# Reading a nanobody interface, one side chain at a time

Let's begin on the surface our nanobody covers: one face of a helix, with its neighbouring loops, on an MmcQ/YjbR family DNA-binding protein from Oxalobacteraceae.

Here is the target: MDLERAKAVCRGFPGATEDIKWSNVLAFSVGGRLFALCGAEAHSTRGMSFKVDAERFLELTDRPGFRPAPYLARAGWVLVARPDALDDAEMAALLHRSYRLIVARLTKKLQLTLENP

And here is the starting nanobody: EVQLVESGGGLVQAGGSLRLFCAASGFKVRLYVMAWLRQAPGKRREWVALILYGGTEVYAKSVKDRFTISRDNAKNTVSLQMNSLKPEDTAIYFCAKENGPSEKDSYSWGQGTQVTVSS

Modelled complex:
């Protein structure tokens, strides 16, 4: 999935917001909590970082093209260095899973609002 | 109990069409990400299509513009319309449901339905 498509997928999630952090990182959030990070520039080579299930962290970080996310590995985040090397359906599944893991930590009132937009 | 039952597979000639169905029970398909995956002999299981609970559809590059995922909330079913089928589409097709964060597995799936595309 090319980076601009991945950004568009993240923007489409209910209640998703985006902001530029640290001058050059595009951060996607829901309910004030991060679910995805990437380079802010269209030609960025930074890849994409997101949260995965704790049970899948070792499996995923053993795959070519995945590694523990810098500074966020203990929180269960991975980095995909080249999102364009992953198929669109697989990349979308991983991004949505990160979003859902973060939504599950929000208040139940906010979760219900997001399920019934 | 969560159950997913795939149907509609079969033998078809290249260029033909099939429609797969996934009957879901124990949950409502409108509340979850639903997906189709496939596994060809000797290959790993791969993502084919997803439908997000907001209705956004995402497809693998190999099937984009040929396959359409859809959801019928009243019948509690998910379907995959497959057009312009190629021999490379030959696989067992699985319907999948995204599980909650506290569940042991990230996805649940059924037993699958065989699709065979002859040249």

Numbering runs sequentially along each chain and follows no antibody scheme. Every structure and binding change we discuss comes from a computer model's assessment of the interface, not from measurement.

Walk along the target helix and you pass Ala89, Ala92 and Ala93, then His96, Arg97 and Arg100, and then Leu101 and Ala104. The binder lays its framework and CDR2 over the first stretch, and CDR3 over the far end.

## 1. E98Y

In CDR3, the binder's Glu98 hydrogen-bonds to target His96 and forms salt bridges with Arg97 and Arg100. Swapping in E98Y is predicted to leave a weaker binder than the start, which remains our incumbent, the best design so far. The tyrosine cannot be placed reliably. Presumably a neutral ring is a poor substitute for a carboxylate beside arginines.

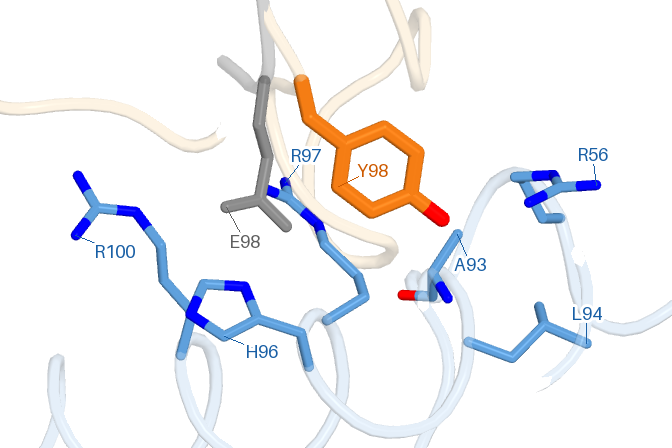
E98Y is laid onto the earlier design's pose near target His96, Arg97 and Arg100, with the old side chain gray, the new one orange and target residues blue. Only one of the repeated predictions is pictured each time, with dashes for its possible hydrogen bonds; the discussion ignores those that don't recur across predictions.

## 2. L50Q

The binder's Leu50, in CDR2, rests on target Ala89 and Ala93. Given L50Q, the variant is expected to fall far short of the incumbent. No trustworthy pose emerges, but alanine methyl groups offer an amide no hydrogen bonds, so burying glutamine here is probably costly.

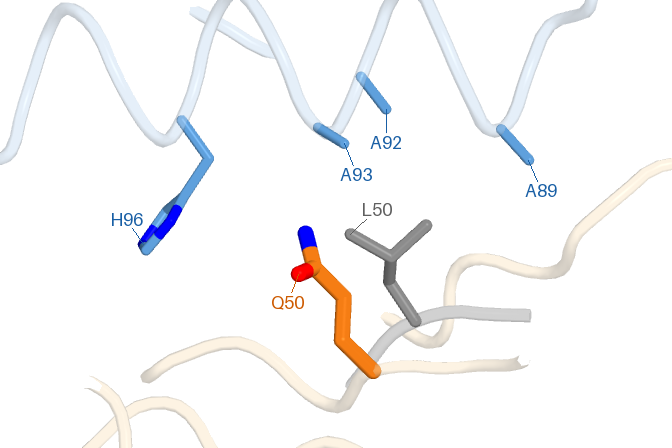
L50Q is shown with target Ala89, Ala92, Ala93 and His96.

## 3. Y53L

Here we examine Y53L, at a CDR2 tyrosine lying against target Pro14 and His96. Predicted binding is enhanced, and this variant becomes the incumbent. Leucine keeps the same partners, so the contacts alone don't explain the gain. Perhaps the smaller side chain fits more easily.

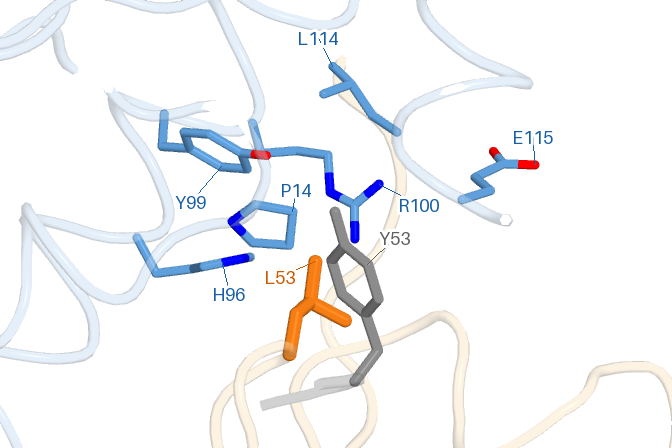
Y53L is shown among target Pro14, His96, Tyr99 and Arg100.

## 4. E98W

E98W replaces the binder glutamate that engages target His96, Arg97 and Arg100. Versus the incumbent, this variant is predicted to be much the weaker binder. Its pose is uncertain. Tryptophan removes the charge and adds bulk, and either could hurt.

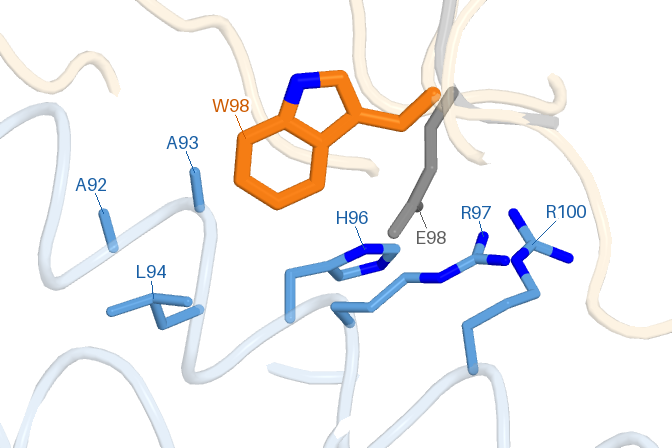
E98W is laid onto the earlier design's pose beside target His96, Arg97 and Arg100.

## 5. E98R

Now we reverse the charge that faces target Arg97 and Arg100. Swapping in E98R is expected to leave a far weaker binder. There is no dependable structure to inspect, though repulsion among arginines is a natural explanation.

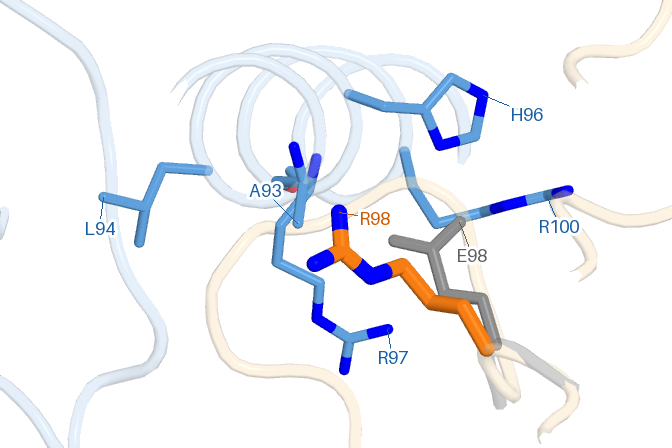
E98R is overlaid on the earlier design's pose with target His96, Arg97 and Arg100.

## 6. Y107W

The binder's Tyr107, in CDR3, only grazes target Ala93. Given Y107W, the variant is expected to fall short of the incumbent. Tryptophan finds no lasting partner, while binder Leu53 loses target His96 and binder Pro101 loses target Leu101. The larger ring may disturb how the loops sit.

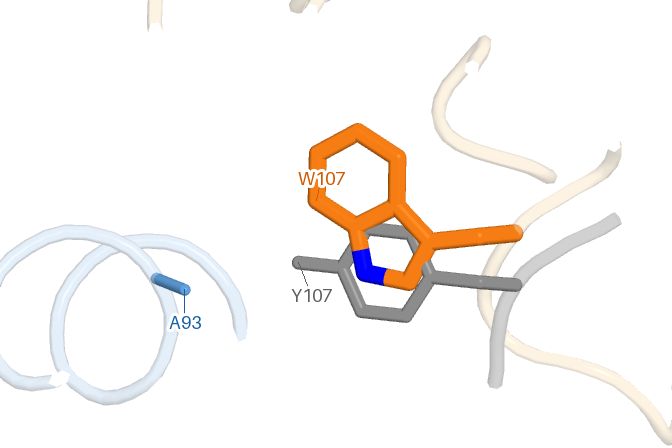
Y107W is shown beside target Ala93.

## 7. L31I

Next comes L31I, at a CDR1 leucine that brushes target Arg100 and Glu115. Computed binding is essentially unaffected, so we keep leucine. Isoleucine makes no persistent contact, and binder Pro101 slips off target Arg100. Position 31 seems too peripheral for branching to matter.

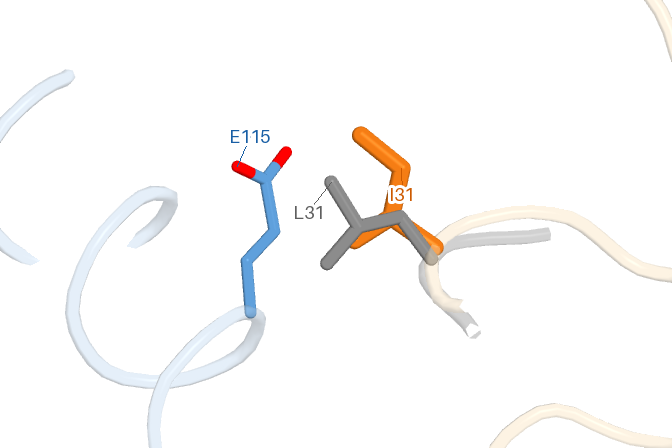
L31I is shown beside target Glu115.

## 8. Y59N

Y59N shrinks a CDR2 tyrosine that skims target Asp87, Asp88 and Ala89. Versus the incumbent, it is modelled as about an equally good binder, and tyrosine stays. Asparagine skims the same residues, suggesting the ring contributes little. Binder Lys64 also moves away from the like charge of target Arg5, with no evident benefit.

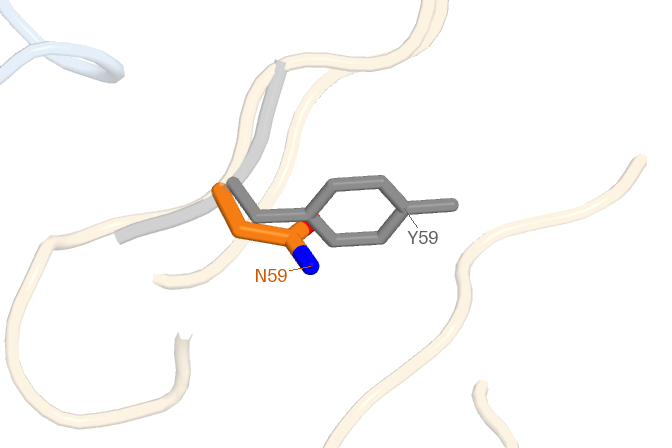
Y59N is shown with no target residue close enough to draw.

## 9. G54Y

The binder's Gly54, in CDR2, sits just within reach of target Gly12 and Pro14. Swapping in G54Y is predicted to leave binding about as good, so the incumbent stands.

Tyrosine now lies against target Pro14 and Pro117. Binder Leu52 gains target His96, and the backbone of binder Gly100 hydrogen-bonds to target Arg97. But binder Leu53 loses target Pro14 and His96, so the gains and losses may cancel.

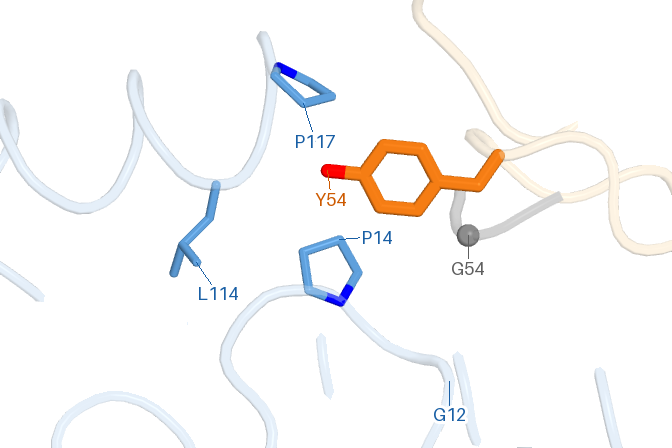
G54Y is shown with target Gly12, Pro14, Leu114 and Pro117.

## 10. E98Q

Back to binder Glu98 and its target partners His96, Arg97 and Arg100. Given E98Q, the variant is expected to fall far below the incumbent, and its placement is unresolved. Notice that glutamine keeps nearly the same shape and can still hydrogen-bond. That points to the negative charge as what matters.

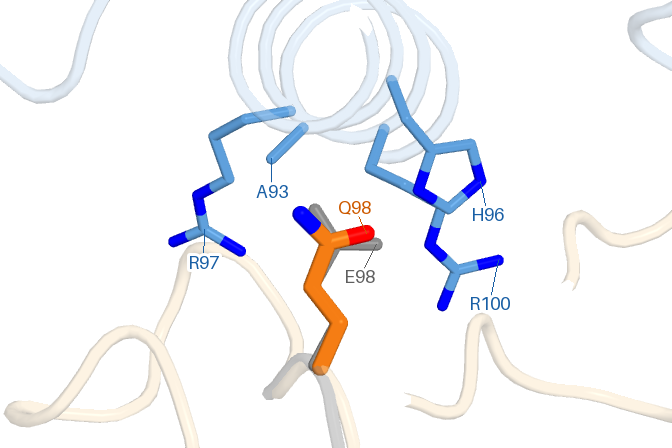
E98Q is shown with target Ala93, His96, Arg97 and Arg100.

## 11. E98H

Consider E98H, which puts an imidazole where the binder's carboxylate meets those target arginines. Predicted binding is sharply diminished, again without a reliable pose. Histidine is polar but usually neutral, which fits our reading that this site needs an anion.

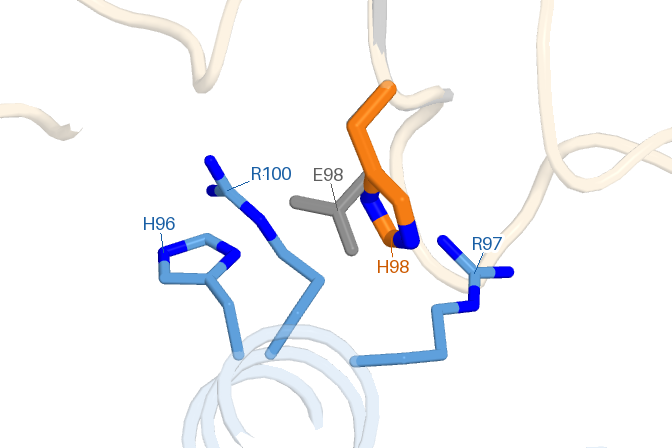
E98H is laid onto the earlier design's pose near target His96, Arg97 and Arg100.

## 12. R30K

R30K alters a CDR1 arginine with no stable hold on the target. Versus the incumbent, the variant is predicted to bind about equally well, and we keep arginine. Lysine finds no partner either, which probably explains the tie, although binder Leu53 loses target Pro14.

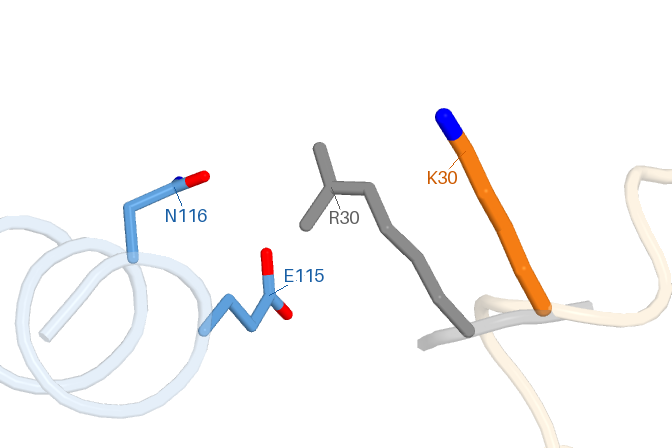
R30K is shown with target Glu115 and Asn116.

## 13. S106I

The binder's Ser106, in CDR3, hydrogen-bonds to target Asp53. Swapping in S106I is predicted to give a far stronger binder, and it joins Y53L in the incumbent.

Isoleucine gives up the hydrogen bond and nestles against target Asp53, Arg56 and Arg97, while binder Leu53 loses target His96. Why would a hydrocarbon suit charged neighbours? Their side chains have carbon stems, and covering those may be worth more than a hydrogen bond that water can replace.

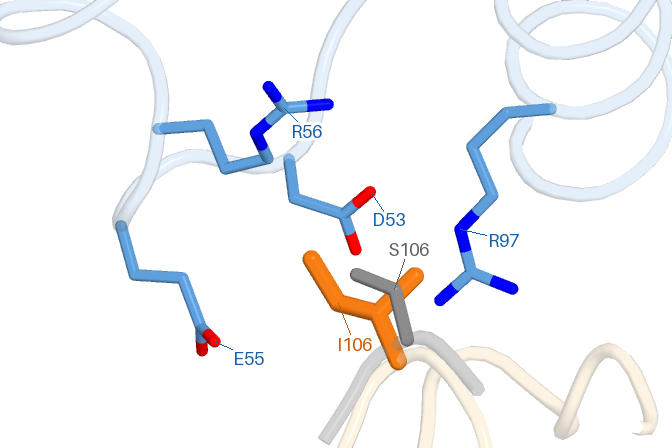
S106I is shown with target Asp53, Glu55, Arg56 and Arg97.

## 14. Y59F

We return to binder Tyr59, on the fringe of target Asp87, Asp88 and Ala89. Given Y59F, the variant is expected to roughly equal the incumbent, and it is not carried forward. Phenylalanine makes the same glancing contacts, and binder Leu53 regains target His96. The hydroxyl appears dispensable.

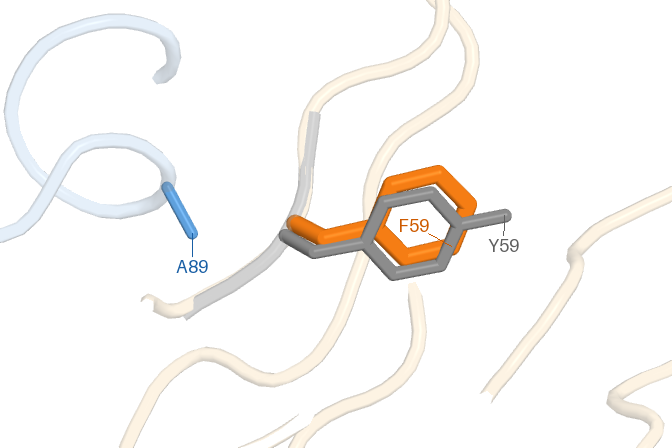
Y59F is shown beside target Ala89.

## 15. P101I

Here we examine P101I, at a CDR3 proline pressed against target Arg100, Leu101 and Ala104. Modelled binding is greatly diminished. Isoleucine reaches the same residues, but binder Glu98 loses its salt bridge to target Arg97. Proline restricts the backbone, so it may be holding this loop in a useful shape.

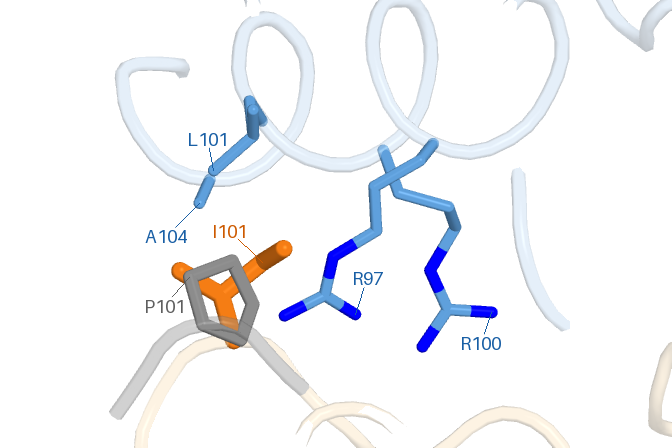
P101I is shown with target Arg97, Arg100, Leu101 and Ala104.

## 16. K104H

K104H replaces a CDR3 lysine that has no consistent target contact. Versus the incumbent, it is computed to be a comparable binder, so lysine stays. Histidine is just as unengaged, which likely explains the result. Binder Pro101 loses target Arg100 at no apparent cost.

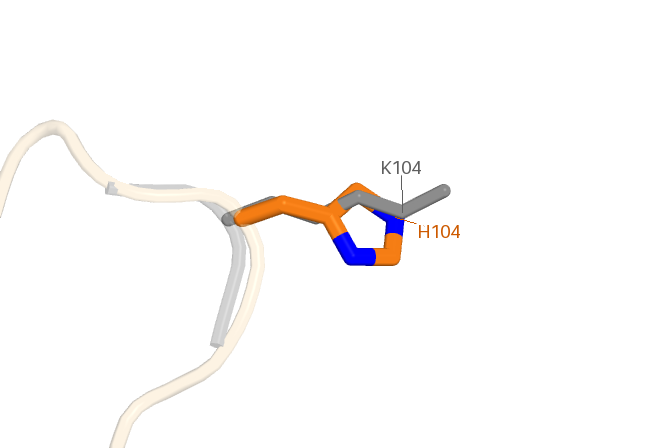
K104H is shown with no target residue near enough to draw.

## 17. P101V

Take binder Pro101 again, against target Arg100, Leu101 and Ala104. Swapping in P101V is predicted to leave a weaker binder. Like isoleucine, valine keeps those contacts while the bridge from binder Glu98 to target Arg97 disappears. Hydrophobic contact alone apparently cannot replace proline's geometry.

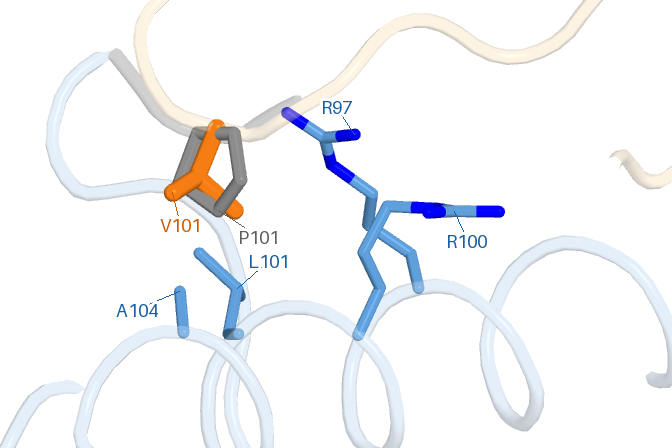
P101V is shown with target Arg97, Arg100, Leu101 and Ala104.

## 18. I106R

The binder's Ile106 leans on target Asp53, Arg56 and Arg97. Given I106R, the variant is expected to fall far short of the incumbent. The new arginine still touches target Arg56 and Arg97, but it brings its charge close to Arg56 and forms no salt bridge with Asp53. Repulsion is the likely cost.

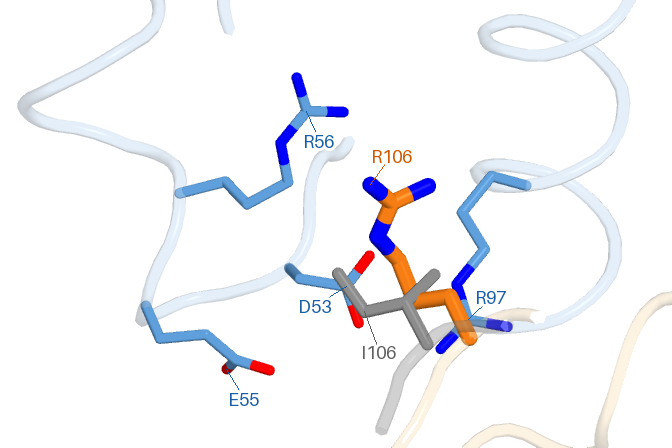
I106R is shown with target Asp53, Glu55, Arg56 and Arg97.

## 19. V33L

Now consider V33L, at a CDR1 valine resting on target His96. Predicted binding is enhanced, and we carry the change forward.

Leucine still meets target His96. Binder Leu52 gains target Phe13, and binder Arg30 hydrogen-bonds to target Asn116 and the backbone of Glu115. Meanwhile, binder Pro101 loses target Arg100, and binder Glu98 loses its bridge to target Arg97. The longer side chain may reseat the loops favorably. Notice, too, that losing this bridge probably cannot alone explain the proline results.

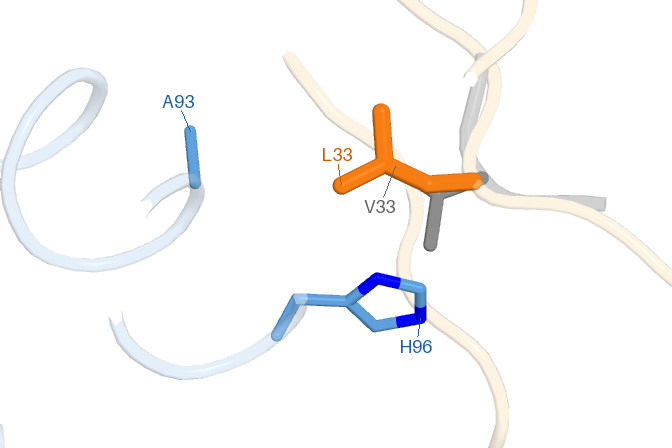
V33L is shown with target Ala93 and His96.

## What this target wants

The best design overall is V33L/Y53L/S106I, predicted to bind far better than the start, with a confidently modelled interface.

Here is its sequence: EVQLVESGGGLVQAGGSLRLFCAASGFKVRLYLMAWLRQAPGKRREWVALILLGGTEVYAKSVKDRFTISRDNAKNTVSLQMNSLKPEDTAIYFCAKENGPSEKDIYSWGQGTQVTVSS

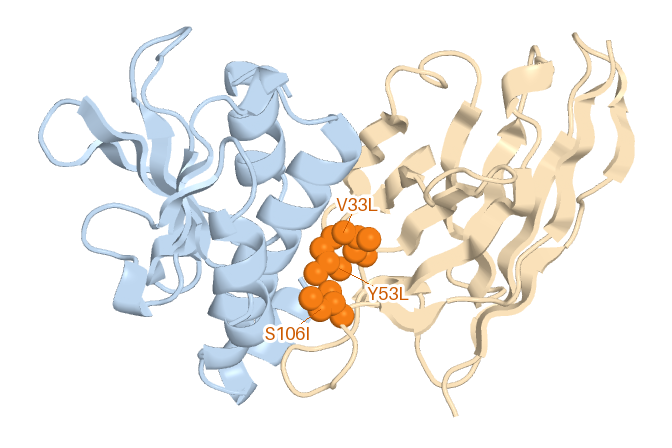
The whole final complex is shown with the target pale blue, the binder pale orange and the side chains changed by V33L/Y53L/S106I as orange spheres.

So what should we take away? The predictions favor a charged anchor flanked by nonpolar side chains. The anchor is binder Glu98, paired with target His96 and Arg100. Around it, they favor binder leucines at 50 over the target's alanines, at 33 against target His96, and at 53 against target Pro14 and His96. In CDR3, they favor proline at 101 and isoleucine at 106. Binder Trp47, Leu52 and Val58 add packing, though no variant tests them, and the changes tried at binder positions 30, 31, 54, 59 and 104 make little difference.

As for what to avoid in the binder, the predictions argue against removing the negative charge at 98, burying a polar group at 50, trading proline for a branched side chain at 101, placing a positive charge at 106, and enlarging the ring at 107.